# Side-chain swaps in an antibody against a plasmid stabilization protein

The target was a bacterial plasmid stabilization system protein.

Target sequence: MFLKFSPQSALDLEEIGDYIARENPLRAISFLEELEKHCQKITETPEAFPLRKDFAHNLRMAVHGNYLIFFSVEFDMLRIERILHGARKIGELL

Starting antibody Fv: VH: EVQLVQSGAEVKKPGSSVKVSCKASGYTFIGYEISWVRQAPGQGLEWMGEIIPIADTAYYAQKFQGRVTITADESTSTAYMELSSLRSEDTAVYYCARGDKDTDGFAYWGQGTLVTVSS VL: NFMLTQPHSVSESPGKTVTISCTRSSGRIVPDSLQWYQQRPGSAPTTVIYRGSKRASGVPDRFSGSIDSSSNSASLTISGLKTEDEADYYCQSSLFDIPLVVFGGGTKLTVL

Every structure and every verdict on binding here came from a prediction, and none was measured.

## Heavy-chain T103Q/light-chain V30D

The first mutant made two swaps, numbered sequentially along each chain. Heavy-chain Thr103 had only grazed target Arg88, while light-chain Val30 had rested against target Arg22 and Glu23.

With T103Q/V30D in place, predicted binding fell, and the starting design remained the running best. The complex could not be modelled reliably. An aspartate beside Glu23 may have been repelled, but the two swaps were not tested separately.

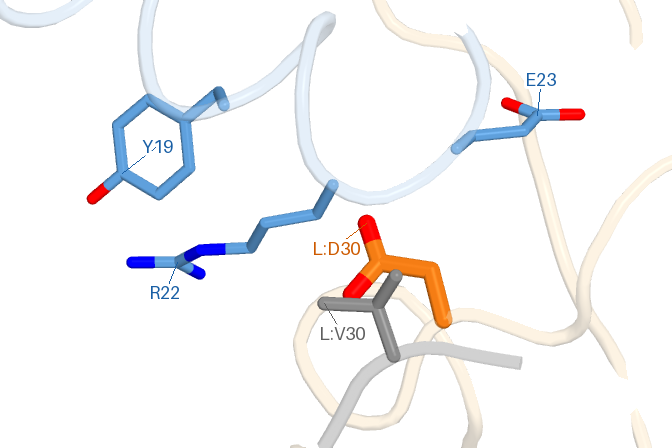
Light-chain V30D is shown with the old side chain in gray, the new one in orange, and target Tyr19, Arg22 and Glu23 in blue. The close-ups each come from a single predicted structure, whose polar contacts are dashed; the text goes by what most predictions agree on, which may be fewer bonds.

## Heavy-chain Y59S/light-chain D32Y

Heavy-chain Tyr59 had leaned on target Gly65 and hydrogen-bonded to its backbone. Light-chain Asp32 had formed a salt bridge with target Arg22 and met Tyr19 through packing and a backbone hydrogen bond.

The prediction for Y59S/D32Y was impaired binding, so both swaps were dropped. No dependable arrangement emerged. Serine probably lacked tyrosine's reach, and replacing the aspartate removed the charge that had paired with Arg22.

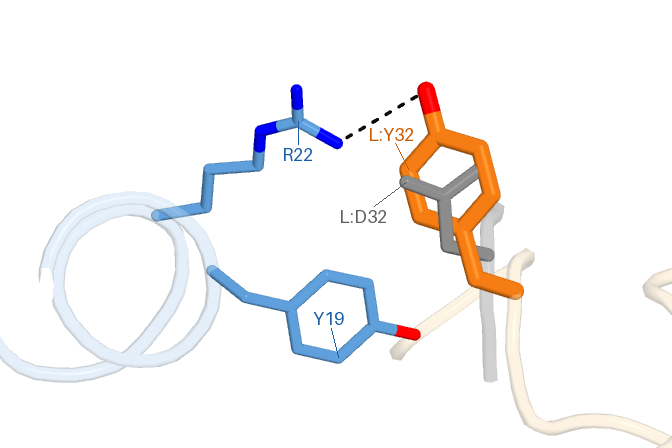
Light-chain D32Y is shown with target Tyr19 and Arg22.

## Heavy-chain I54T/light-chain F96Y

Heavy-chain Ile54 had nestled against target Phe55 and Ile90, with a backbone hydrogen bond to Arg52. Light-chain Phe96 had lain on target Tyr19 and Ile20, its backbone bonding to Tyr67.

I54T/F96Y underperformed the running best in predicted binding and was set aside. Its placement on the target was uncertain. Each swap brought a hydroxyl into a largely hydrophobic contact, where burying a polar group may have been costly.

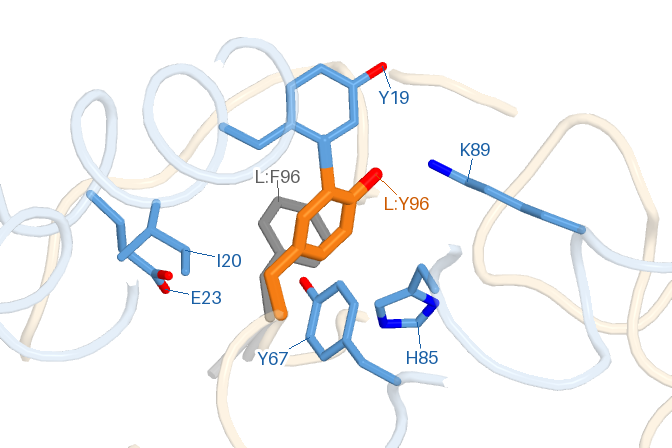
Light-chain F96Y appears among target Tyr19, Ile20, Glu23 and Tyr67.

## Heavy-chain K101Q/light-chain R28N

Heavy-chain Lys101 had just brushed target Arg88. Light-chain Arg28, in CDR-L1, had hydrogen-bonded to the backbone of target Arg22 and touched Glu23.

As for K101Q/R28N, the antibody was predicted to bind better, and this mutant became the running best. Light-chain Asn28 kept both contacts and added a backbone-to-backbone hydrogen bond with target Glu23. Heavy-chain Gln101 only skimmed target Ala87, Arg88, Lys89 and Gly91. The shorter asparagine may have let its loop settle against the target helix, though this pair alone could not assign the credit.

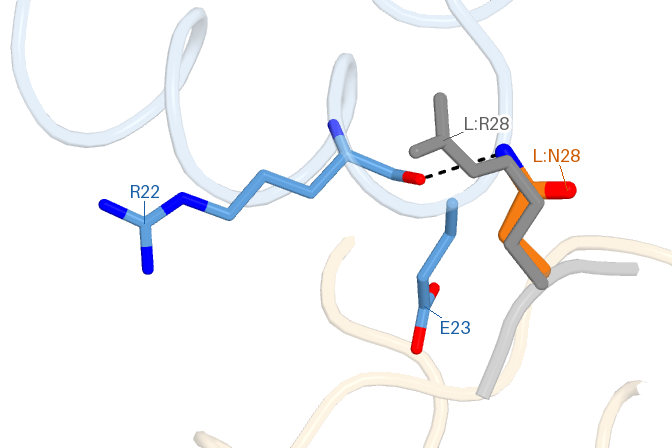
Light-chain R28N is shown beside target Arg22 and Glu23.

## Heavy-chain Q101D/light-chain N28I

The same positions changed again. Heavy-chain Gln101 had made faint contacts around target Arg88, and light-chain Asn28 had hydrogen-bonded to target Arg22 and Glu23.

With Q101D/N28I, affinity was expected to decrease, so the glutamine and asparagine stayed. There was no trustworthy structure to inspect. Isoleucine's side chain cannot hydrogen-bond, which plausibly cost the link to Arg22, although the new aspartate could also have contributed.

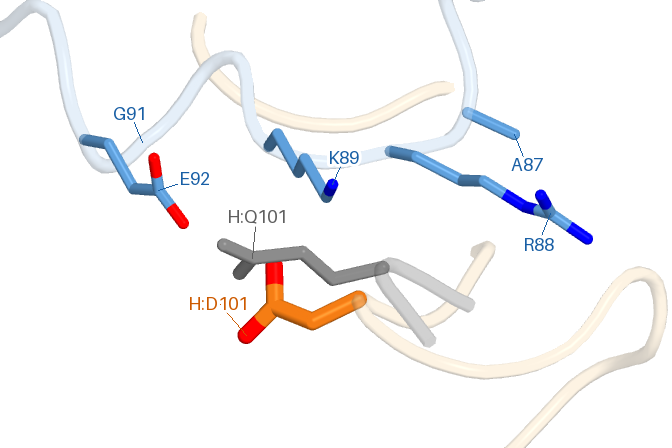
Heavy-chain Q101D is shown near target Ala87, Arg88, Lys89, Gly91 and Glu92.

## Heavy-chain D100I/light-chain S33K

Heavy-chain Asp100 had scarcely reached target Ala87, and light-chain Ser33 had made no consistent contact.

When D100I/S33K was present, the antibody's modelled hold loosened, and neither swap was kept. The isoleucine still only grazed Ala87, and the lysine brushed target His85. Meanwhile, heavy-chain Asp104 lost its salt bridge to target Arg88. The damage may therefore have been indirect, through a change in the shape or electrostatic surroundings of CDR-H3.

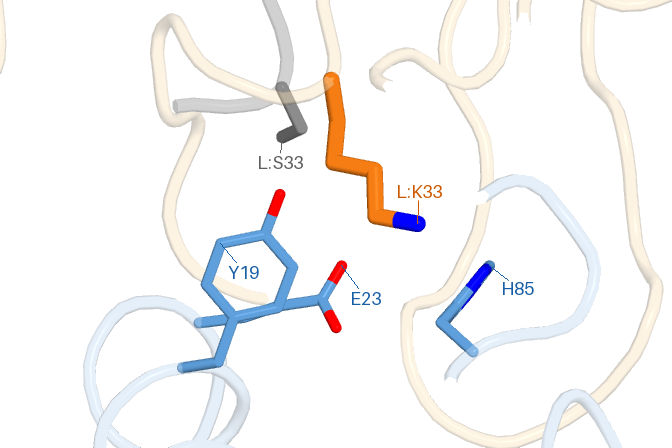
Light-chain S33K appears with target Tyr19, Glu23 and His85.

## Heavy-chain G31I/Q101K

Heavy-chain Gly31, in CDR-H1, had made only glancing contact with target Gly86, Ile90 and Leu94. Heavy-chain Gln101, which had hovered around target Arg88, went back to lysine.

With G31I/Q101K in place, predicted binding rose, giving a new running best. The isoleucine packed against Ile90 and Leu94, and the lysine against Arg88. Elsewhere, heavy-chain Ile54 gained packing with target Arg52, and light-chain Leu95 and Phe96 gained backbone hydrogen bonds to target Asn66 and Glu23, respectively. Heavy-chain Ile30 and Glu33 gave up some contacts. Covering a hydrophobic patch that glycine could hardly reach was a likely benefit, but neither swap was isolated.

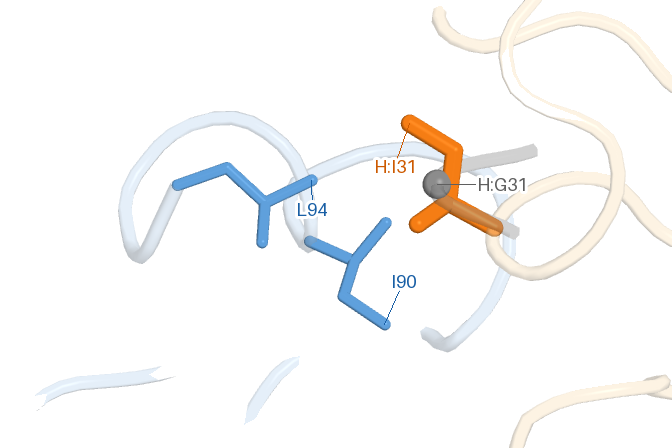
Heavy-chain G31I is shown with target Ile90 and Leu94.

## Light-chain N28R

This mutant restored the original arginine. Light-chain Asn28 had touched target Glu23 and hydrogen-bonded to the backbones of both Arg22 and Glu23.

The computed result for N28R was impaired binding, so asparagine was retained. Arginine still touched Glu23 but made neither hydrogen bond. This single swap showed that asparagine was favored in this background, probably because a short, neutral amide fitted the target backbone better than a long, positive side chain next to Arg22.

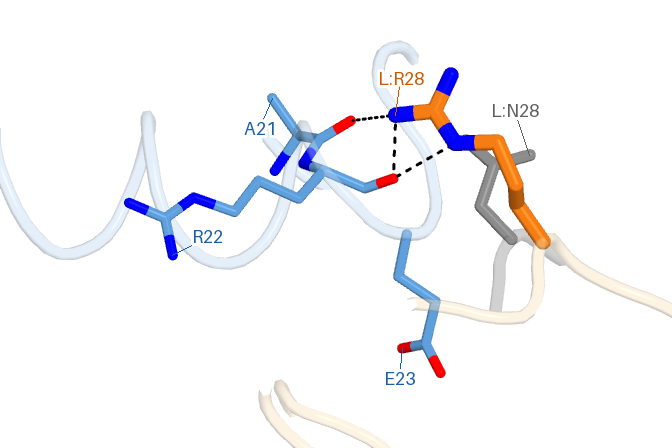
Light-chain N28R is shown beside target Ala21, Arg22 and Glu23.

## Light-chain S94D/F96G

Both swaps fell in CDR-L3. Light-chain Ser94 had lightly touched target Glu23. Light-chain Phe96 had by now packed against target Tyr19, Ile20 and Glu23, with backbone hydrogen bonds to Glu23, Asn66 and Tyr67.

S94D/F96G fell far below the running best in predicted binding and was discarded. No convincing bound structure was found. Glycine presumably emptied a hydrophobic contact and made the loop more flexible, while aspartate may have been repelled by Glu23.

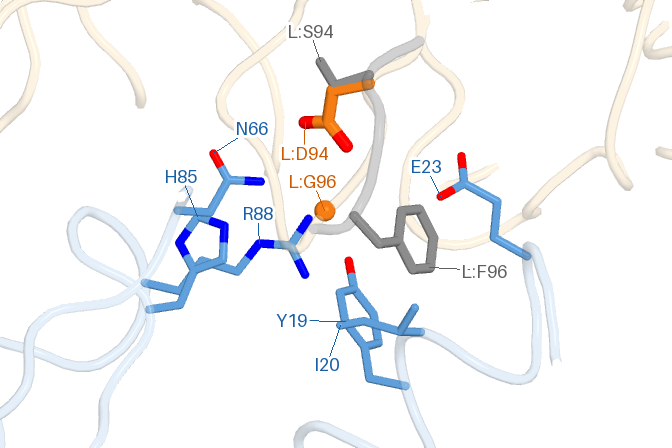
Light-chain S94D/F96G is laid onto the earlier design's pose, with target Tyr19, Ile20, Glu23 and Asn66.

## Light-chain F96L

Here light-chain Phe96 changed alone, replacing the ring that had lain against target Tyr19, Ile20 and Glu23.

As for F96L, the antibody ended up with better predicted binding and became the running best. Leucine kept the same packing partners and the backbone hydrogen bonds to target Glu23, Asn66 and Tyr67. The contacts thus did not explain the gain, though a smaller hydrophobic side chain may have fitted with less strain.

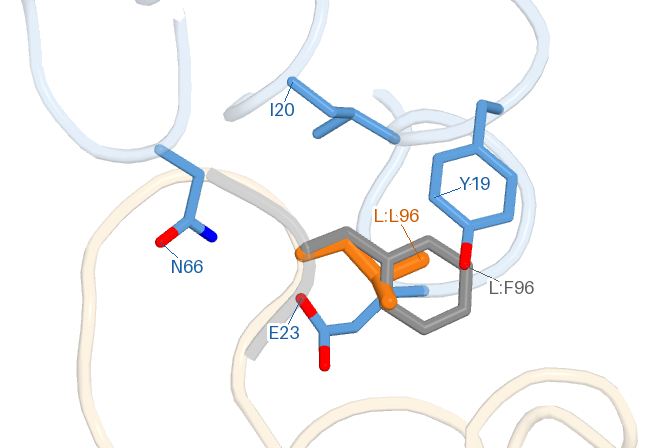
Light-chain F96L appears among target Tyr19, Ile20, Glu23 and Asn66.

## Light-chain L96H

Histidine next replaced light-chain Leu96, which had sat against target Tyr19, Ile20 and Glu23.

In the case of L96H, affinity was predicted to decrease, and leucine stayed. Histidine contacted target Tyr19, Tyr67 and His85, losing the packing with Ile20 and Glu23 along with the backbone hydrogen bonds. A new contact between heavy-chain Ile30 and target Asp54 did not compensate. The polar ring seemed a poorer partner for Ile20.

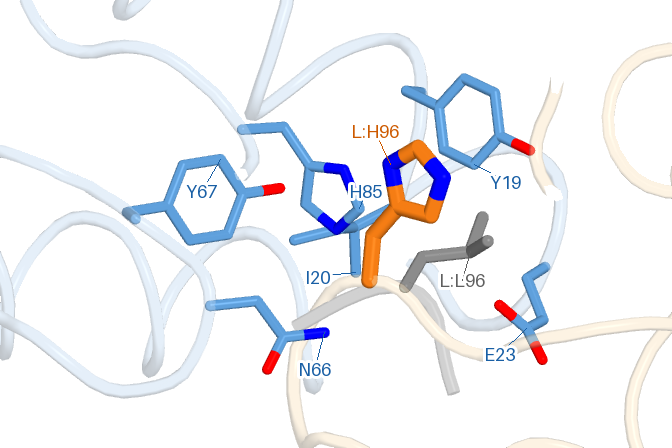
Light-chain L96H is shown with target Tyr19, Ile20, Glu23, Asn66, Tyr67 and His85.

## Light-chain L96K

Lysine was also tried in place of light-chain Leu96, against the target helix bearing Tyr19, Ile20 and Glu23.

Once L96K was present, the predicted hold loosened greatly, and the swap was rejected. The antibody could not be placed with confidence. Although Glu23 offered an opposite charge nearby, burying lysine's charge beside Tyr19 and Ile20 probably cost more than any pairing could return.

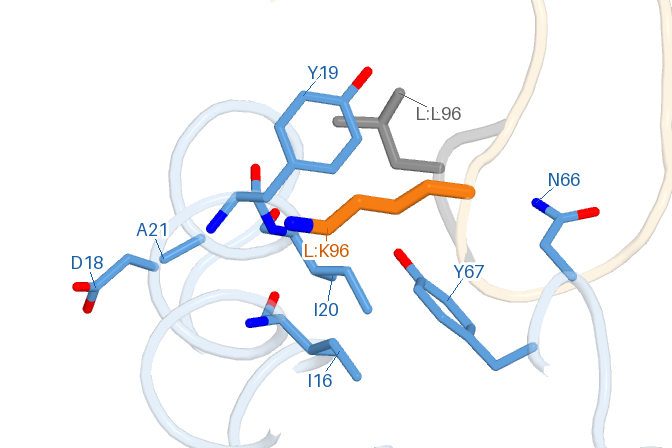
Light-chain L96K is laid onto the earlier design's pose, near target Tyr19, Ile20, Asn66 and Tyr67.

## Light-chain S94Y

Light-chain Ser94, in marginal contact with target Glu23, was exchanged for tyrosine.

With S94Y in place, computed binding fell, so serine remained. Tyrosine merely grazed target Tyr19 and Glu23, while heavy-chain Ile30 gained packing with target Asp54 and light-chain Asp32 with target Tyr19. These contacts did not account for the decline. Perhaps the loop accommodated a small residue more easily.

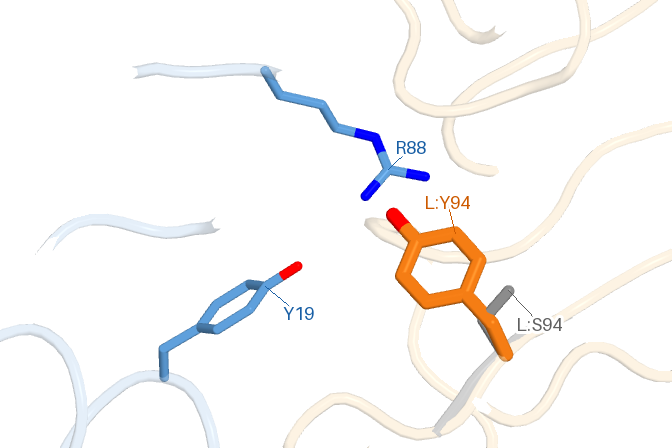
Light-chain S94Y appears with target Tyr19 and Arg88.

## Heavy-chain K101E/light-chain P99F

In the running best, heavy-chain Lys101 had only skimmed target Ala87 and Arg88, while light-chain Pro99 had rested on target Gly65 and Asn66.

The prediction for K101E/P99F was severely impaired binding, and neither swap went forward. Glutamate brushed target Arg88 and Lys89, and phenylalanine packed only against Asn66. Heavy-chain Tyr59 gained packing with Gly65, but light-chain Leu95, Leu96 and Asp97 all lost backbone hydrogen bonds to Asn66. Proline's rigidity had probably shaped CDR-L3 for those bonds, although the charge reversal could not be cleared of blame.

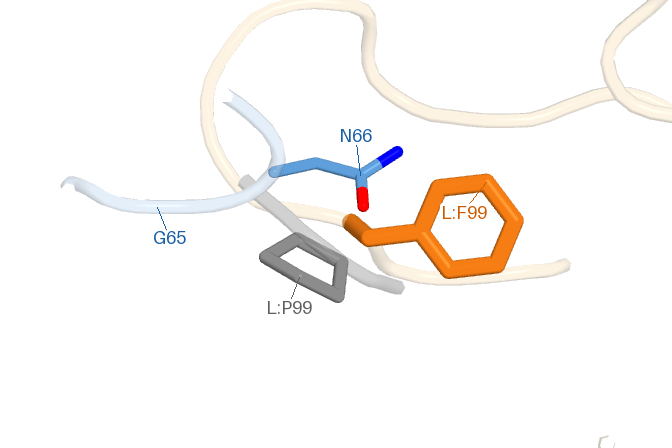
Light-chain P99F is shown beside target Gly65 and Asn66.

## Heavy-chain I31K/light-chain P99Y

Heavy-chain Ile31 had covered target Ile90 and Leu94, and light-chain Pro99 had sat against the target loop at Gly65 and Asn66.

I31K/P99Y trailed far behind in predicted binding, leaving the running best unchanged. No reliable complex emerged. Placing a charge on a hydrophobic patch and replacing the rigid proline with a bulky ring were both plausible causes.

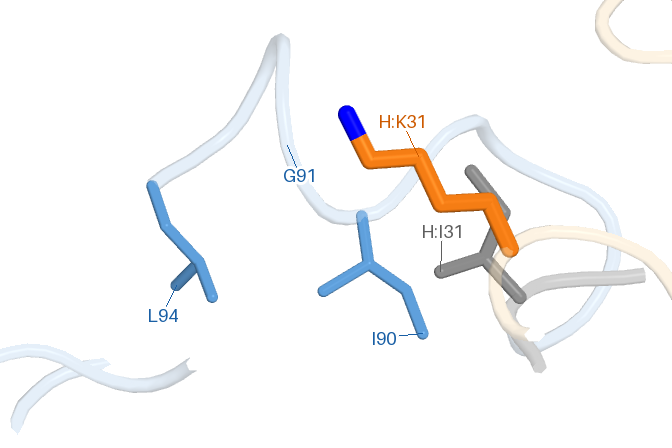
Heavy-chain I31K is laid onto the earlier design's pose, with target Ile90, Gly91 and Leu94.

## Heavy-chain G31I with light-chain R28N/F96L

The overall best design carried these three swaps, with heavy-chain position 101 back at lysine. Its predicted binding was far better than that of the starting design, and its interface was modelled with moderate confidence.

Final sequence: VH: EVQLVQSGAEVKKPGSSVKVSCKASGYTFIIYEISWVRQAPGQGLEWMGEIIPIADTAYYAQKFQGRVTITADESTSTAYMELSSLRSEDTAVYYCARGDKDTDGFAYWGQGTLVTVSS VL: NFMLTQPHSVSESPGKTVTISCTRSSGNIVPDSLQWYQQRPGSAPTTVIYRGSKRASGVPDRFSGSIDSSSNSASLTISGLKTEDEADYYCQSSLLDIPLVVFGGGTKLTVL

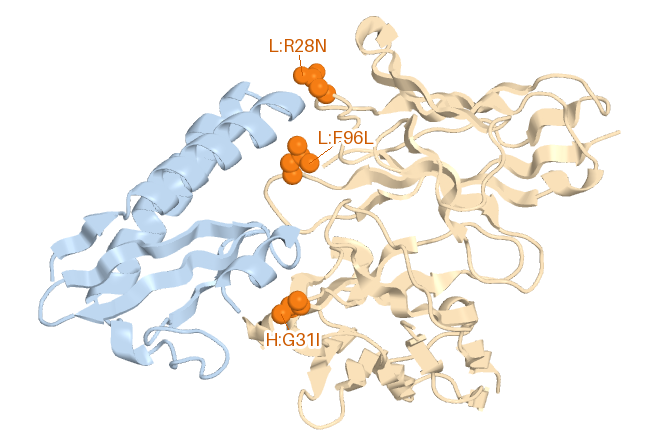
The whole final complex shows the target in pale blue and the antibody in pale orange, with side chains that differ from the start as orange spheres.

## What this target wanted from a binder

The predictions favored hydrophobic side chains at two target patches. Against Tyr19 and Ile20, light-chain position 96 did best with leucine, ahead of phenylalanine and histidine and far ahead of lysine. Against Ile90 and Leu94, heavy-chain Ile31 appeared suitable, though the evidence came only from paired swaps.

They also favored backbone hydrogen bonding: light-chain Asn28 at target Arg22 and Glu23, and light-chain residues 95 to 98 around target Asn66, probably supported by light-chain Pro99 and a small Ser94.

The best model retained salt bridges from light-chain Arg24, Asp32 and Asp97 to target Glu23, Arg22 and Arg27, respectively, and from heavy-chain Asp104 to target Arg88. Heavy-chain Ile54 covered target Phe55 and Met61, and heavy-chain Tyr59 met target Val63 and Gly65. None of these was tested alone.

The predictions argued against charged or polar groups on the hydrophobic patches and, more tentatively, against new acids beside target Glu23 and glycine or added bulk in CDR-L3.